Biochemist: The binder covers a surface of strands and loops on a eukaryotic prolyl 4-hydroxylase alpha subunit domain-containing protein.

The target sequence is: MNEKEERSLSQDEPNCCCNGKENSSPNLPNVHYLHGLFSDDFIQACRDDMLNILGSTSSNNMYAERFFTRSADLAADLLRHLPPELNIRHVLSDMKYISYPAGGYIAPHVDGIRTDEETGIPSTTSFLLYLEDIPEGEGGETEFLRSIDDDEVLLQIVPRAGSILIFPHTTPHRGAGVGLYPKVLLRGDMY

The starting 64-residue minibinder is: MDPFLQAVADAKDIDEAKALVKKQPNSRPIKGEEDPNILWFYYDGESFEALFKNGKIRVMPLDE

The predicted pose of the binder on its target:
């Protein structure tokens, strides 16, 4: 079982800032959790961006607040930070920040497809860019499952600010209950 | 809005919404939520949340 780190992350996983395949779980070879690709300043800019958005209703999902944005510049910046080995060609400009308070969670599910309005190309891939750390064992993990009906956790992701989780839309997963540390992330779609 | 999703949104409570979801061939409840005001379900390959609040059901996509 690793990622990439000039930051001292020593998870069961693989390589430098460009980790790709060494950060994949053997059970989930298309799930990538990548470290060290985004500067602290980049992540702080994302947090500031979120605070400046007048959210749609904060309770579309009663256990999380969502802040919708459309930004070609941010999407292009995200794409430029990704290792070319992932073969990601585009990040869709429609994205959302998500903030889970204490007690927040999301049920087992798979993600939907978004069609890029400009190209007509359907997305294939989800990303979560974490904006806040949660200490290991303190809740808020993103957990990949054998199926949406089977609680066996195949891979558990501890949120780390500046790290990006990338996985196919069809990958079953859930968000574990958030404890004392809020879970905050930017989510979007790619192809 | 999709007619089935609208029918779920028009249900009087979560129990009625759940019955609708169980009857629809390409839909089923998602296991694991015990909140009586919430139903998570699949429909046509996508995940949704039905939330009962203030006498109404809202239906929205379930994604992170």
């Amino acid at each position: 079982m690793n990622e990439k780190e000039e930051r001292s992350l020593s998870q069961d996983e693989p390589n430098c800032c460009c980790n790709g395949k060494e950060n994949s779980s053997p059970n989930l070879p298309n799930v990538h959790y990548l470290h060290g690709l985004f500067s602290d300043d980049f992540i702080q800019a994302c947090r500031d961006d979120m605070l400046n958005i007048l959210g749609s209703t904060s309770s579309n999902n009663m256990y999380a607040e969502r802040f919708f944005t459309r930004s070609a510049d941010l999407a292009a910046d995200l794409l430029r930070h990704l290792p070319p080995e992932l073969n990601i060609r585009h990040v869709l400009s429609d994205m959302k920040y998500i903030s889970y308070p204490a007690g927040g969670y999301i049920a087992p599910h798979v993600d939907g497809i978004r069609t890029d309005e400009e190209t007509g190309i359907p997305s294939t891939t989800s990303f979560l860019l974490y904006l806040e750390d949660i200490p290991e064992g303190e809740g808020g993990e993103t957990e990949f499952l054998r199926s949406i009906d089977d609680d066996e956790v195949l891979l558990q992701i501890v949120p780390r600010a500046g790290s990006i989780l990338i996985f196919p839309h069809t990958t079953p997963h859930r968000g574990a209950g958030v404890g004392l540390y809020p879970k905050v992330l930017l989510r979007g779609d790619m192809y | 809005m999709d007619p089935f999703l609208q029918a779920v949104a028009d249900a009087k409570d979560i129990d009625e919404a759940k019955a609708l979801v169980k009857k629809q061939p390409n839909s089923r409840p998602i296991k694991g939520e015990e909140d009586p005001n919430i139903l998570w379900f699949y429909y046509d390959g996508e995940s949704f949340e039905a939330l009962f609040k203030n006498g109404k059901i809202r239906v929205m996509p379930l994604d992170e």

What lies on that surface?

Structural biologist: The target's strands present K96, Y100 and R187, and its loops include Y105 through G112, plus I148 and D149. Every structure and effect here comes from computation rather than measurement.

Biochemist: Take the starting binder as the reference. Its E49 grazes target N60 and N61, while its terminal E64 contacts Y100, I106, L128, K183 and R187. How would E49T with E64M change engagement?

Structural biologist: Predicted engagement is essentially unchanged. T49 has no steady partner and M64 keeps only target I106, while binder W40 and K31 gain contacts. The glutamates seem dispensable, unless those gains compensate.

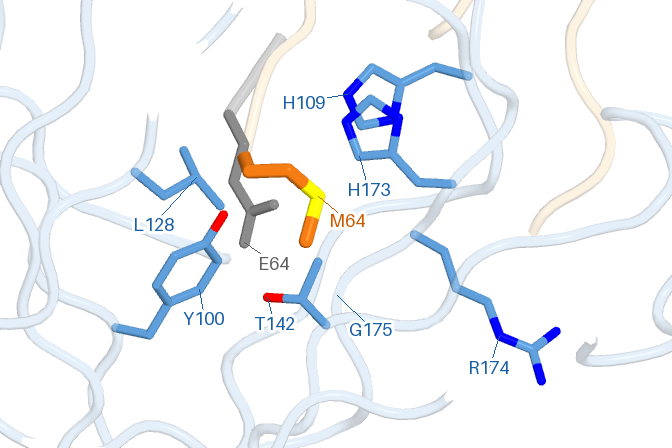
E64M near target Y100, H109 and L128, with the old side chain gray, the new one orange and target residues blue. The close-ups each come from a single predicted structure, whose polar contacts are dashed; a bond that most other predictions lack is treated as absent in the text.

Biochemist: Binder W40, on strand 2, rests against target Y105 and A107, and E46, on strand 3, against G112. Does W40Q with E46F reduce affinity?

Structural biologist: No, predicted affinity stays about the same. Q40 loses those contacts, while F46 adds target I113. The new ring may offset the lost one, or neither may matter much.

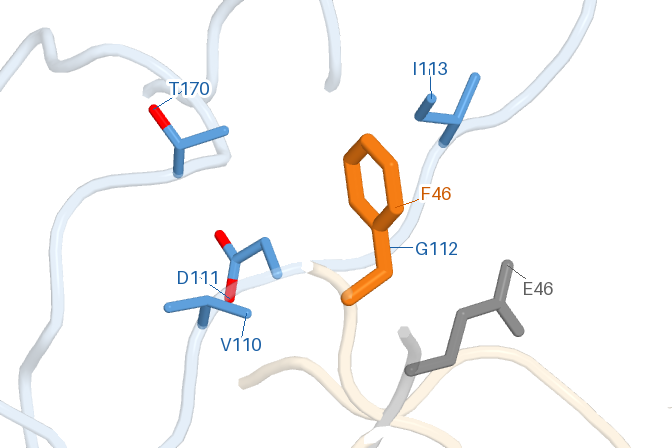
E46F beside target G112 and I113.

Biochemist: Binder Y42, on strand 2, touches target V110 and I148. Does Y42A with E46Y, at the position facing G112, make the association less stable?

Structural biologist: No, modelled stability is similar. A42 loses its partners, but Y46 reaches target G112, I113 and T170. Again, packing may simply be traded between sites.

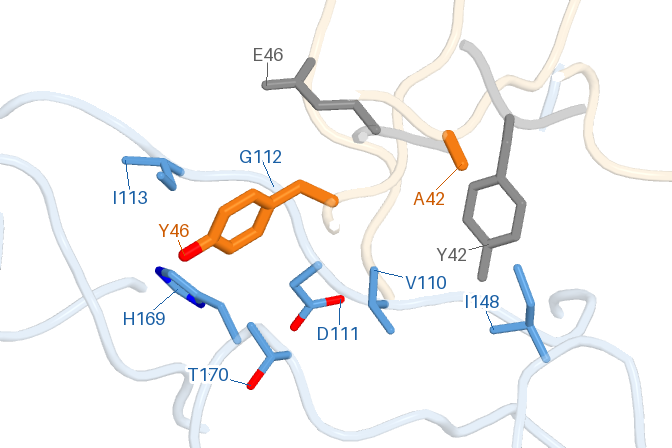
E46Y and Y42A near target V110, G112, I113, I148 and T170.

Biochemist: On binder strand 4, D63 has a salt bridge to target K96 and a backbone hydrogen bond to R66. Is the D63E mutant a stronger binder?

Structural biologist: No, it is predicted to be equivalent. The longer acid also pairs with target R114 and R187, but approaches the acidic D111 and D189, so attraction and repulsion may cancel.

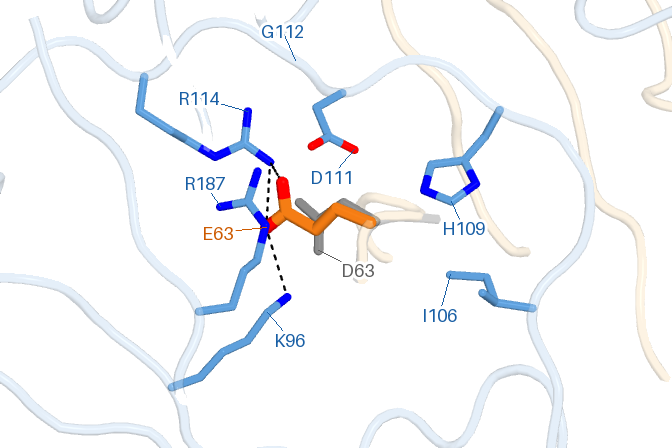
D63E among target K96, D111, R114 and R187.

Biochemist: On binder strand 3, L51 brushes target S59, and K53 has no steady partner. Does L51Q with K53M outperform the reference?

Structural biologist: No, computed performance is on par. Q51 only skims target S59, N60 and N61, and M53 makes no lasting contact. Both look peripheral.

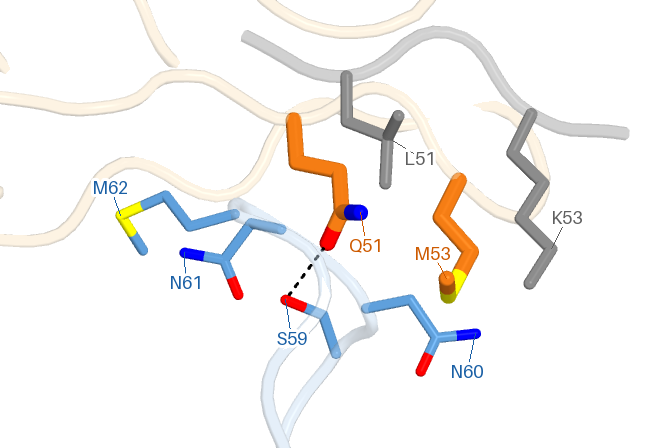
L51Q and K53M near target S59, N60 and N61.

Biochemist: Binder R28, on strand 1, lies against target I148 and forms a salt bridge with D149. What does R28N do to engagement?

Structural biologist: It weakens predicted engagement, and the binder can no longer be placed reliably. Short, neutral asparagine presumably cannot replace arginine's reach and charge.

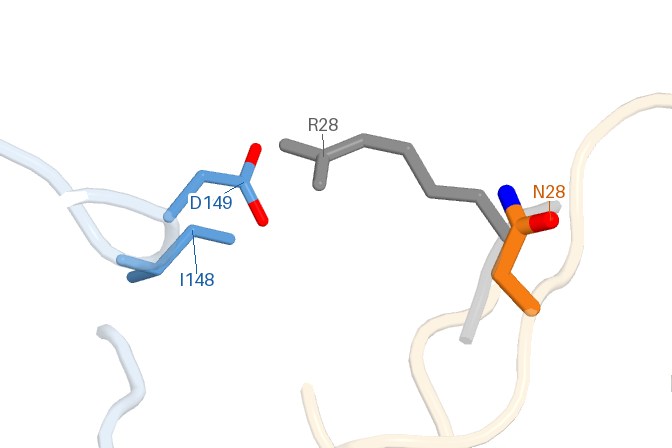
R28N near target I148 and D149.

Biochemist: Binder E49 skirts target N60 and N61, and E64 contacts Y100, K183 and R187. Does E49K with E64R reduce affinity?

Structural biologist: Yes, predicted affinity falls, and no dependable arrangement emerges. An arginine may be repelled by the target's basic residues, but either charge reversal could be responsible.

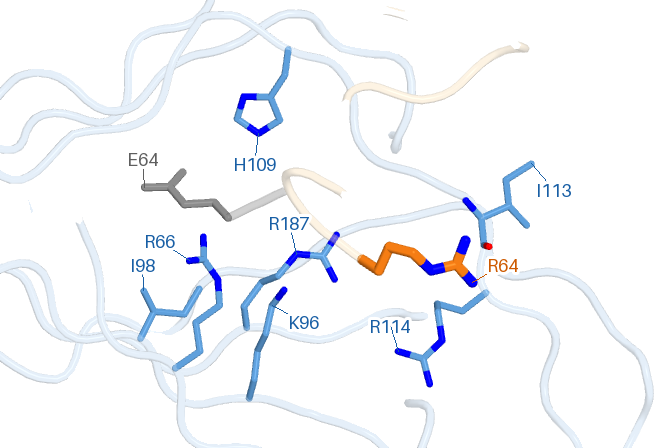
E64R laid onto the earlier design's pose, near target K96, R114 and R187.

Biochemist: Does L51F, where the binder's leucine just reaches target S59, destabilize the association?

Structural biologist: No, computed stability is about the same. The ring merely grazes target S59 and N60, apparently finding little to bury itself against on that polar loop.

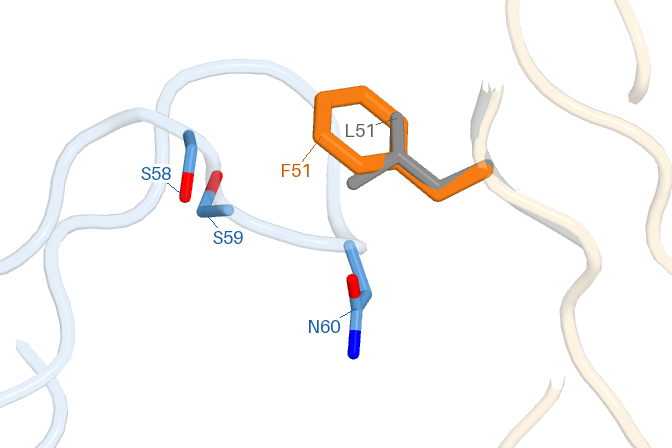
L51F near target S59 and N60, with the old binder laid onto the new pose.

Biochemist: Binder S47, on strand 3, sits against target H109 and hydrogen-bonds to the backbone of V110. Does S47T bind more strongly?

Structural biologist: No, the prediction is equivalent. Threonine keeps both interactions, probably because it retains a hydroxyl and adds little bulk. The starting binder remains the reference.

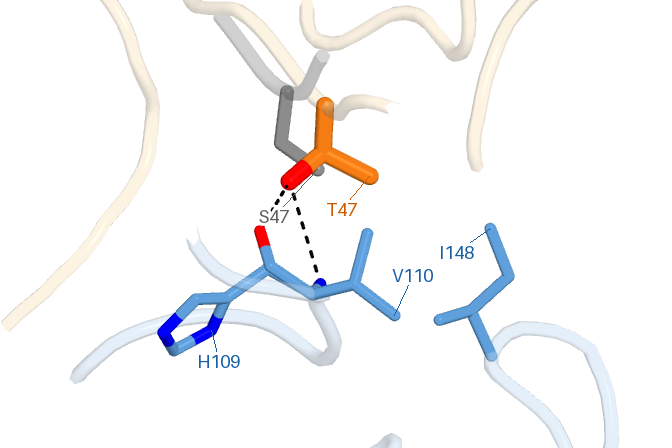
S47T beside target H109 and V110.

Biochemist: Binder loop residue E34 has no steady partner, while E64 lies against target Y100, I106 and L128. Does E34F with E64G outperform the reference?

Structural biologist: Yes, in the prediction it does, and it becomes the reference. F34 makes no lasting contact, G64 hydrogen-bonds to target Y100 through its backbone, and binder E49 gains a hydrogen bond to N61. Dropping the terminal side chain may let the end of the binder settle, though neither substitution is tested alone.

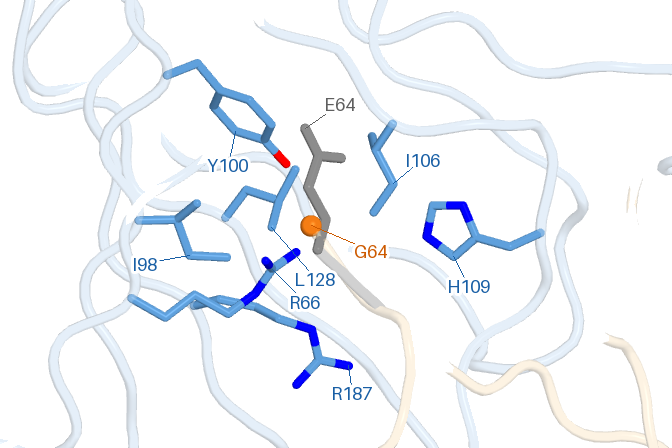
E64G near target Y100, I106 and L128.

Biochemist: In this reference, binder D63 pairs with target K96, R114 and R187. How would D63E change engagement here?

Structural biologist: It greatly strengthens predicted engagement and is carried forward. E63 keeps the same partners and even nears the acidic target D189, so the contacts alone don't explain the gain. Since this substitution made little difference earlier, perhaps the longer acid fits better once its neighbor is glycine.

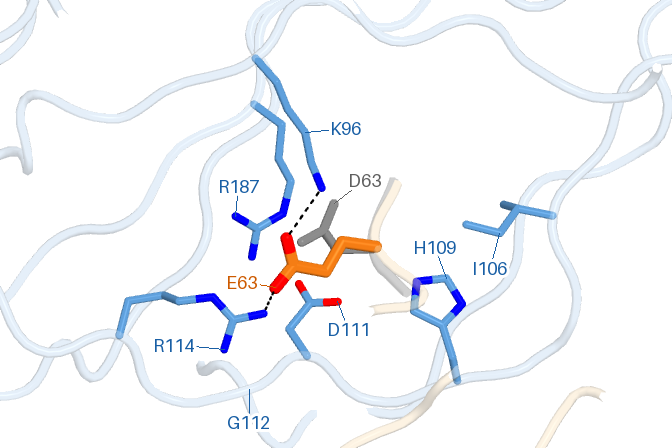
D63E among target K96, R114 and R187.

Biochemist: Binder R28 still pairs with target D149. Does R28K reduce affinity?

Structural biologist: Yes, predicted affinity drops sharply, although K28 keeps the salt bridge and touches target I148. That leaves the loss unexplained by contacts. With asparagine also faring poorly, arginine's broad, flat guanidinium group may matter beyond its charge.

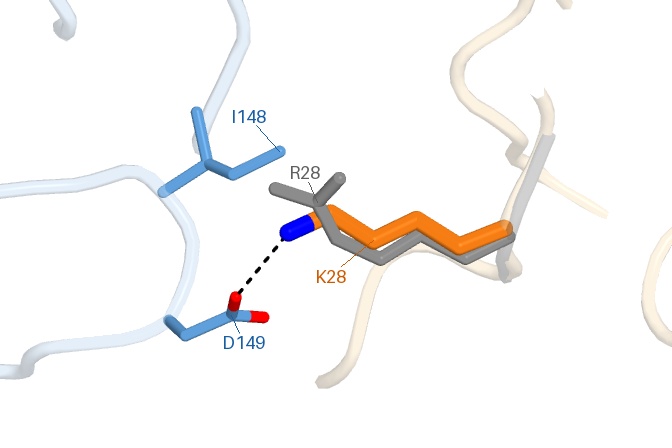
R28K beside target I148 and D149.

Biochemist: Binder S47 meets target H109 and V110, and L62, on strand 4, nestles against I106 and H109. Does S47D with L62G make the association less stable?

Structural biologist: Yes, it is predicted to be far less stable, with no trustworthy placement. Aspartate puts a charge near the target's backbone, and glycine removes hydrophobic packing; either could do the damage.

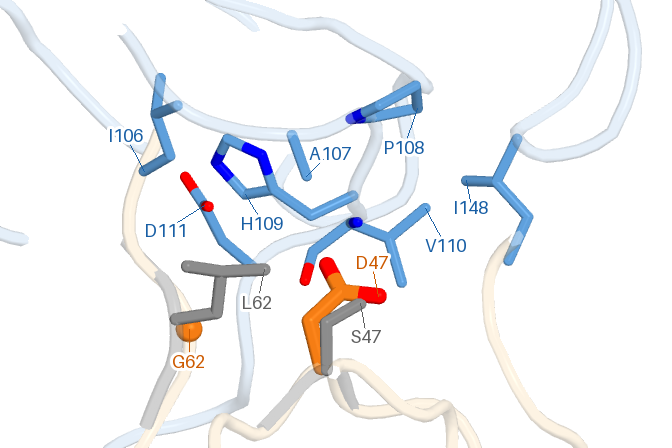
S47D and L62G laid onto the earlier design's pose, near target I106, H109 and V110.

Biochemist: Neither K23, in the binder's second helix, nor E33, in a loop, touches the target steadily. Is K23A with E33K a stronger binder?

Structural biologist: Yes, it is predicted to be much stronger, and it becomes the reference. K33 lies against target Y105 and forms a backbone hydrogen bond with it, and binder I30 gains contact with I148. Lysine's long hydrocarbon stem suits an aromatic face, but A23, though without a steady partner, could also contribute.

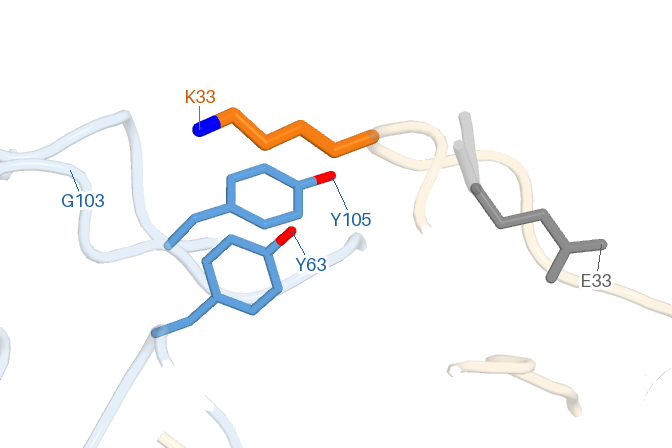
E33K near target Y63, G103 and Y105, with the old binder laid onto the new pose.

Biochemist: Binder E49 hydrogen-bonds to target N61, and E63 pairs with K96, R114 and R187. Does E49D with E63R outperform the reference?

Structural biologist: No, its computed performance is far worse. D49 keeps the hydrogen bond, while R63 pairs with target D189 but crowds the positive R114 and R187. Repulsion is the likelier cause, though the substitutions come together.

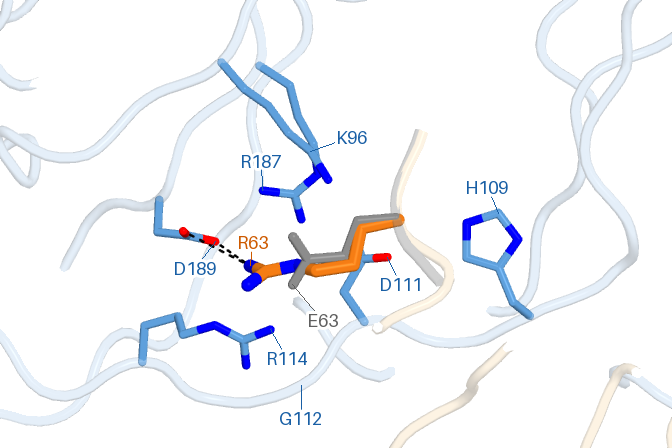
E63R among target K96, R114, R187 and D189.

Biochemist: Binder R28 contacts target I148 and D149, and S47 hydrogen-bonds to V110. How would R28N with S47V change engagement?

Structural biologist: Predicted engagement is much weaker, and the binding arrangement becomes uncertain. Valine lacks the hydroxyl that serine and threonine share, but R28N was harmful alone, so valine's part is unclear.

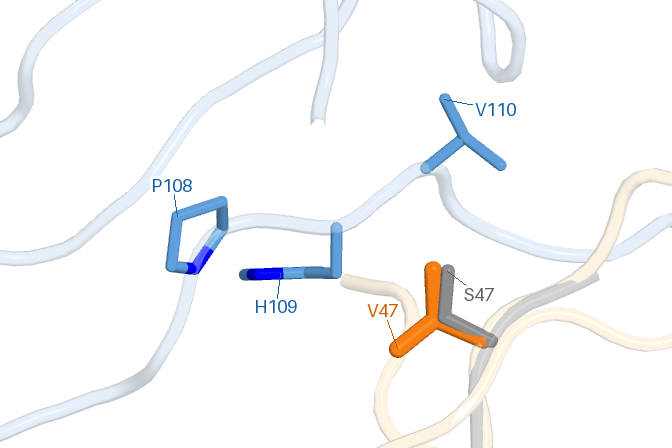
S47V laid onto the earlier design's pose, near target P108, H109 and V110.

Biochemist: Binder L62 fits against target I106 and H109. Does L62F reduce affinity?

Structural biologist: Yes, predicted affinity falls steeply, leaving no reliable model of the complex. Phenylalanine is also hydrophobic, so its larger, rigid ring probably doesn't fit the space.

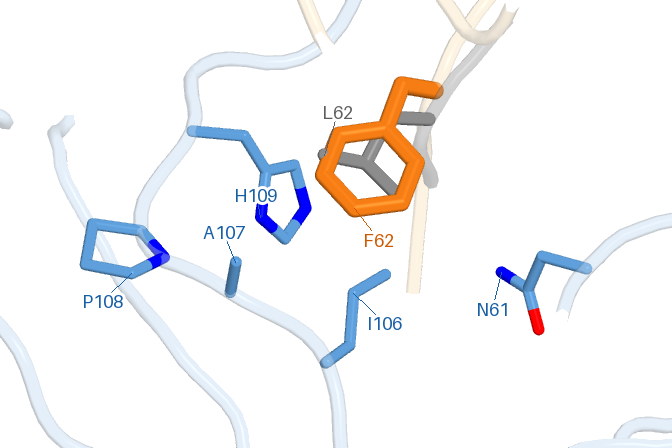
L62F near target I106 and H109.

Biochemist: Binder I38, on strand 2, rests against target N61 and Y63. Does I38M destabilize the association?

Structural biologist: Yes, modelled stability is far lower. M38 keeps Y63 but loses N61, and binder I30 and Y42 shed contacts too. Branched isoleucine may brace this part of the interface better than flexible methionine.

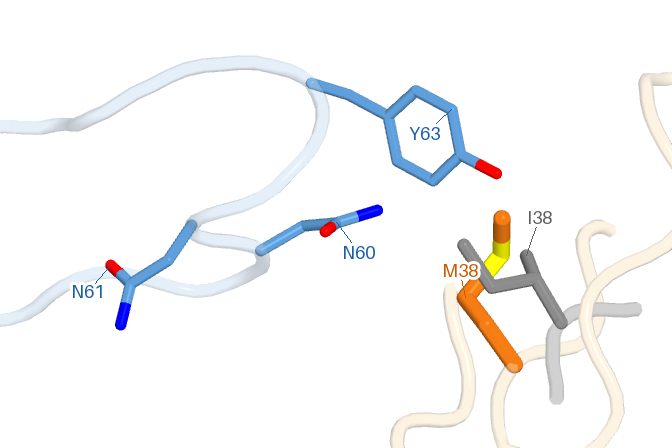
I38M near target N60, N61 and Y63.

Biochemist: Which design comes out best overall?

Structural biologist: The one carrying K23A, E33K, E34F, D63E and E64G. It is predicted to bind far better than the start, and its interface is modelled with confidence.

Its sequence is: MDPFLQAVADAKDIDEAKALVKAQPNSRPIKGKFDPNILWFYYDGESFEALFKNGKIRVMPLEG

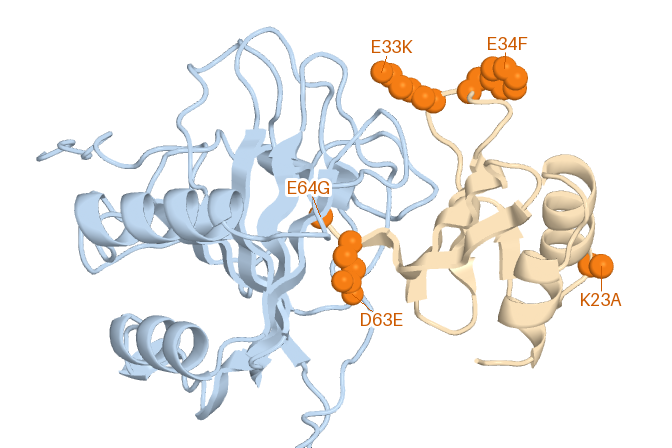
The final complex, with the target pale blue, the binder pale orange and side chains that differ from the start as orange spheres.

Biochemist: What does this target want from a binder?

Structural biologist: The predictions favor arginine at binder position 28 against target I148 and D149, isoleucine at 38 against N61 and Y63, and leucine at 62 against I106 and H109. They favor glutamate at 63, facing target K96, R114 and R187, in a binder ending in glycine. Serine or threonine suits position 47, beside the backbone of target V110. Lysine at 33 against target Y105 looks helpful, though it is only seen together with A23.

Binder positions 40, 42, 46, 51 and 53 appear more tolerant, at least in the combinations tried on the starting design. The predictions argue against positive charge at 63 and probably 64, and against assuming that a similar side chain will do at 28, 38 or 62.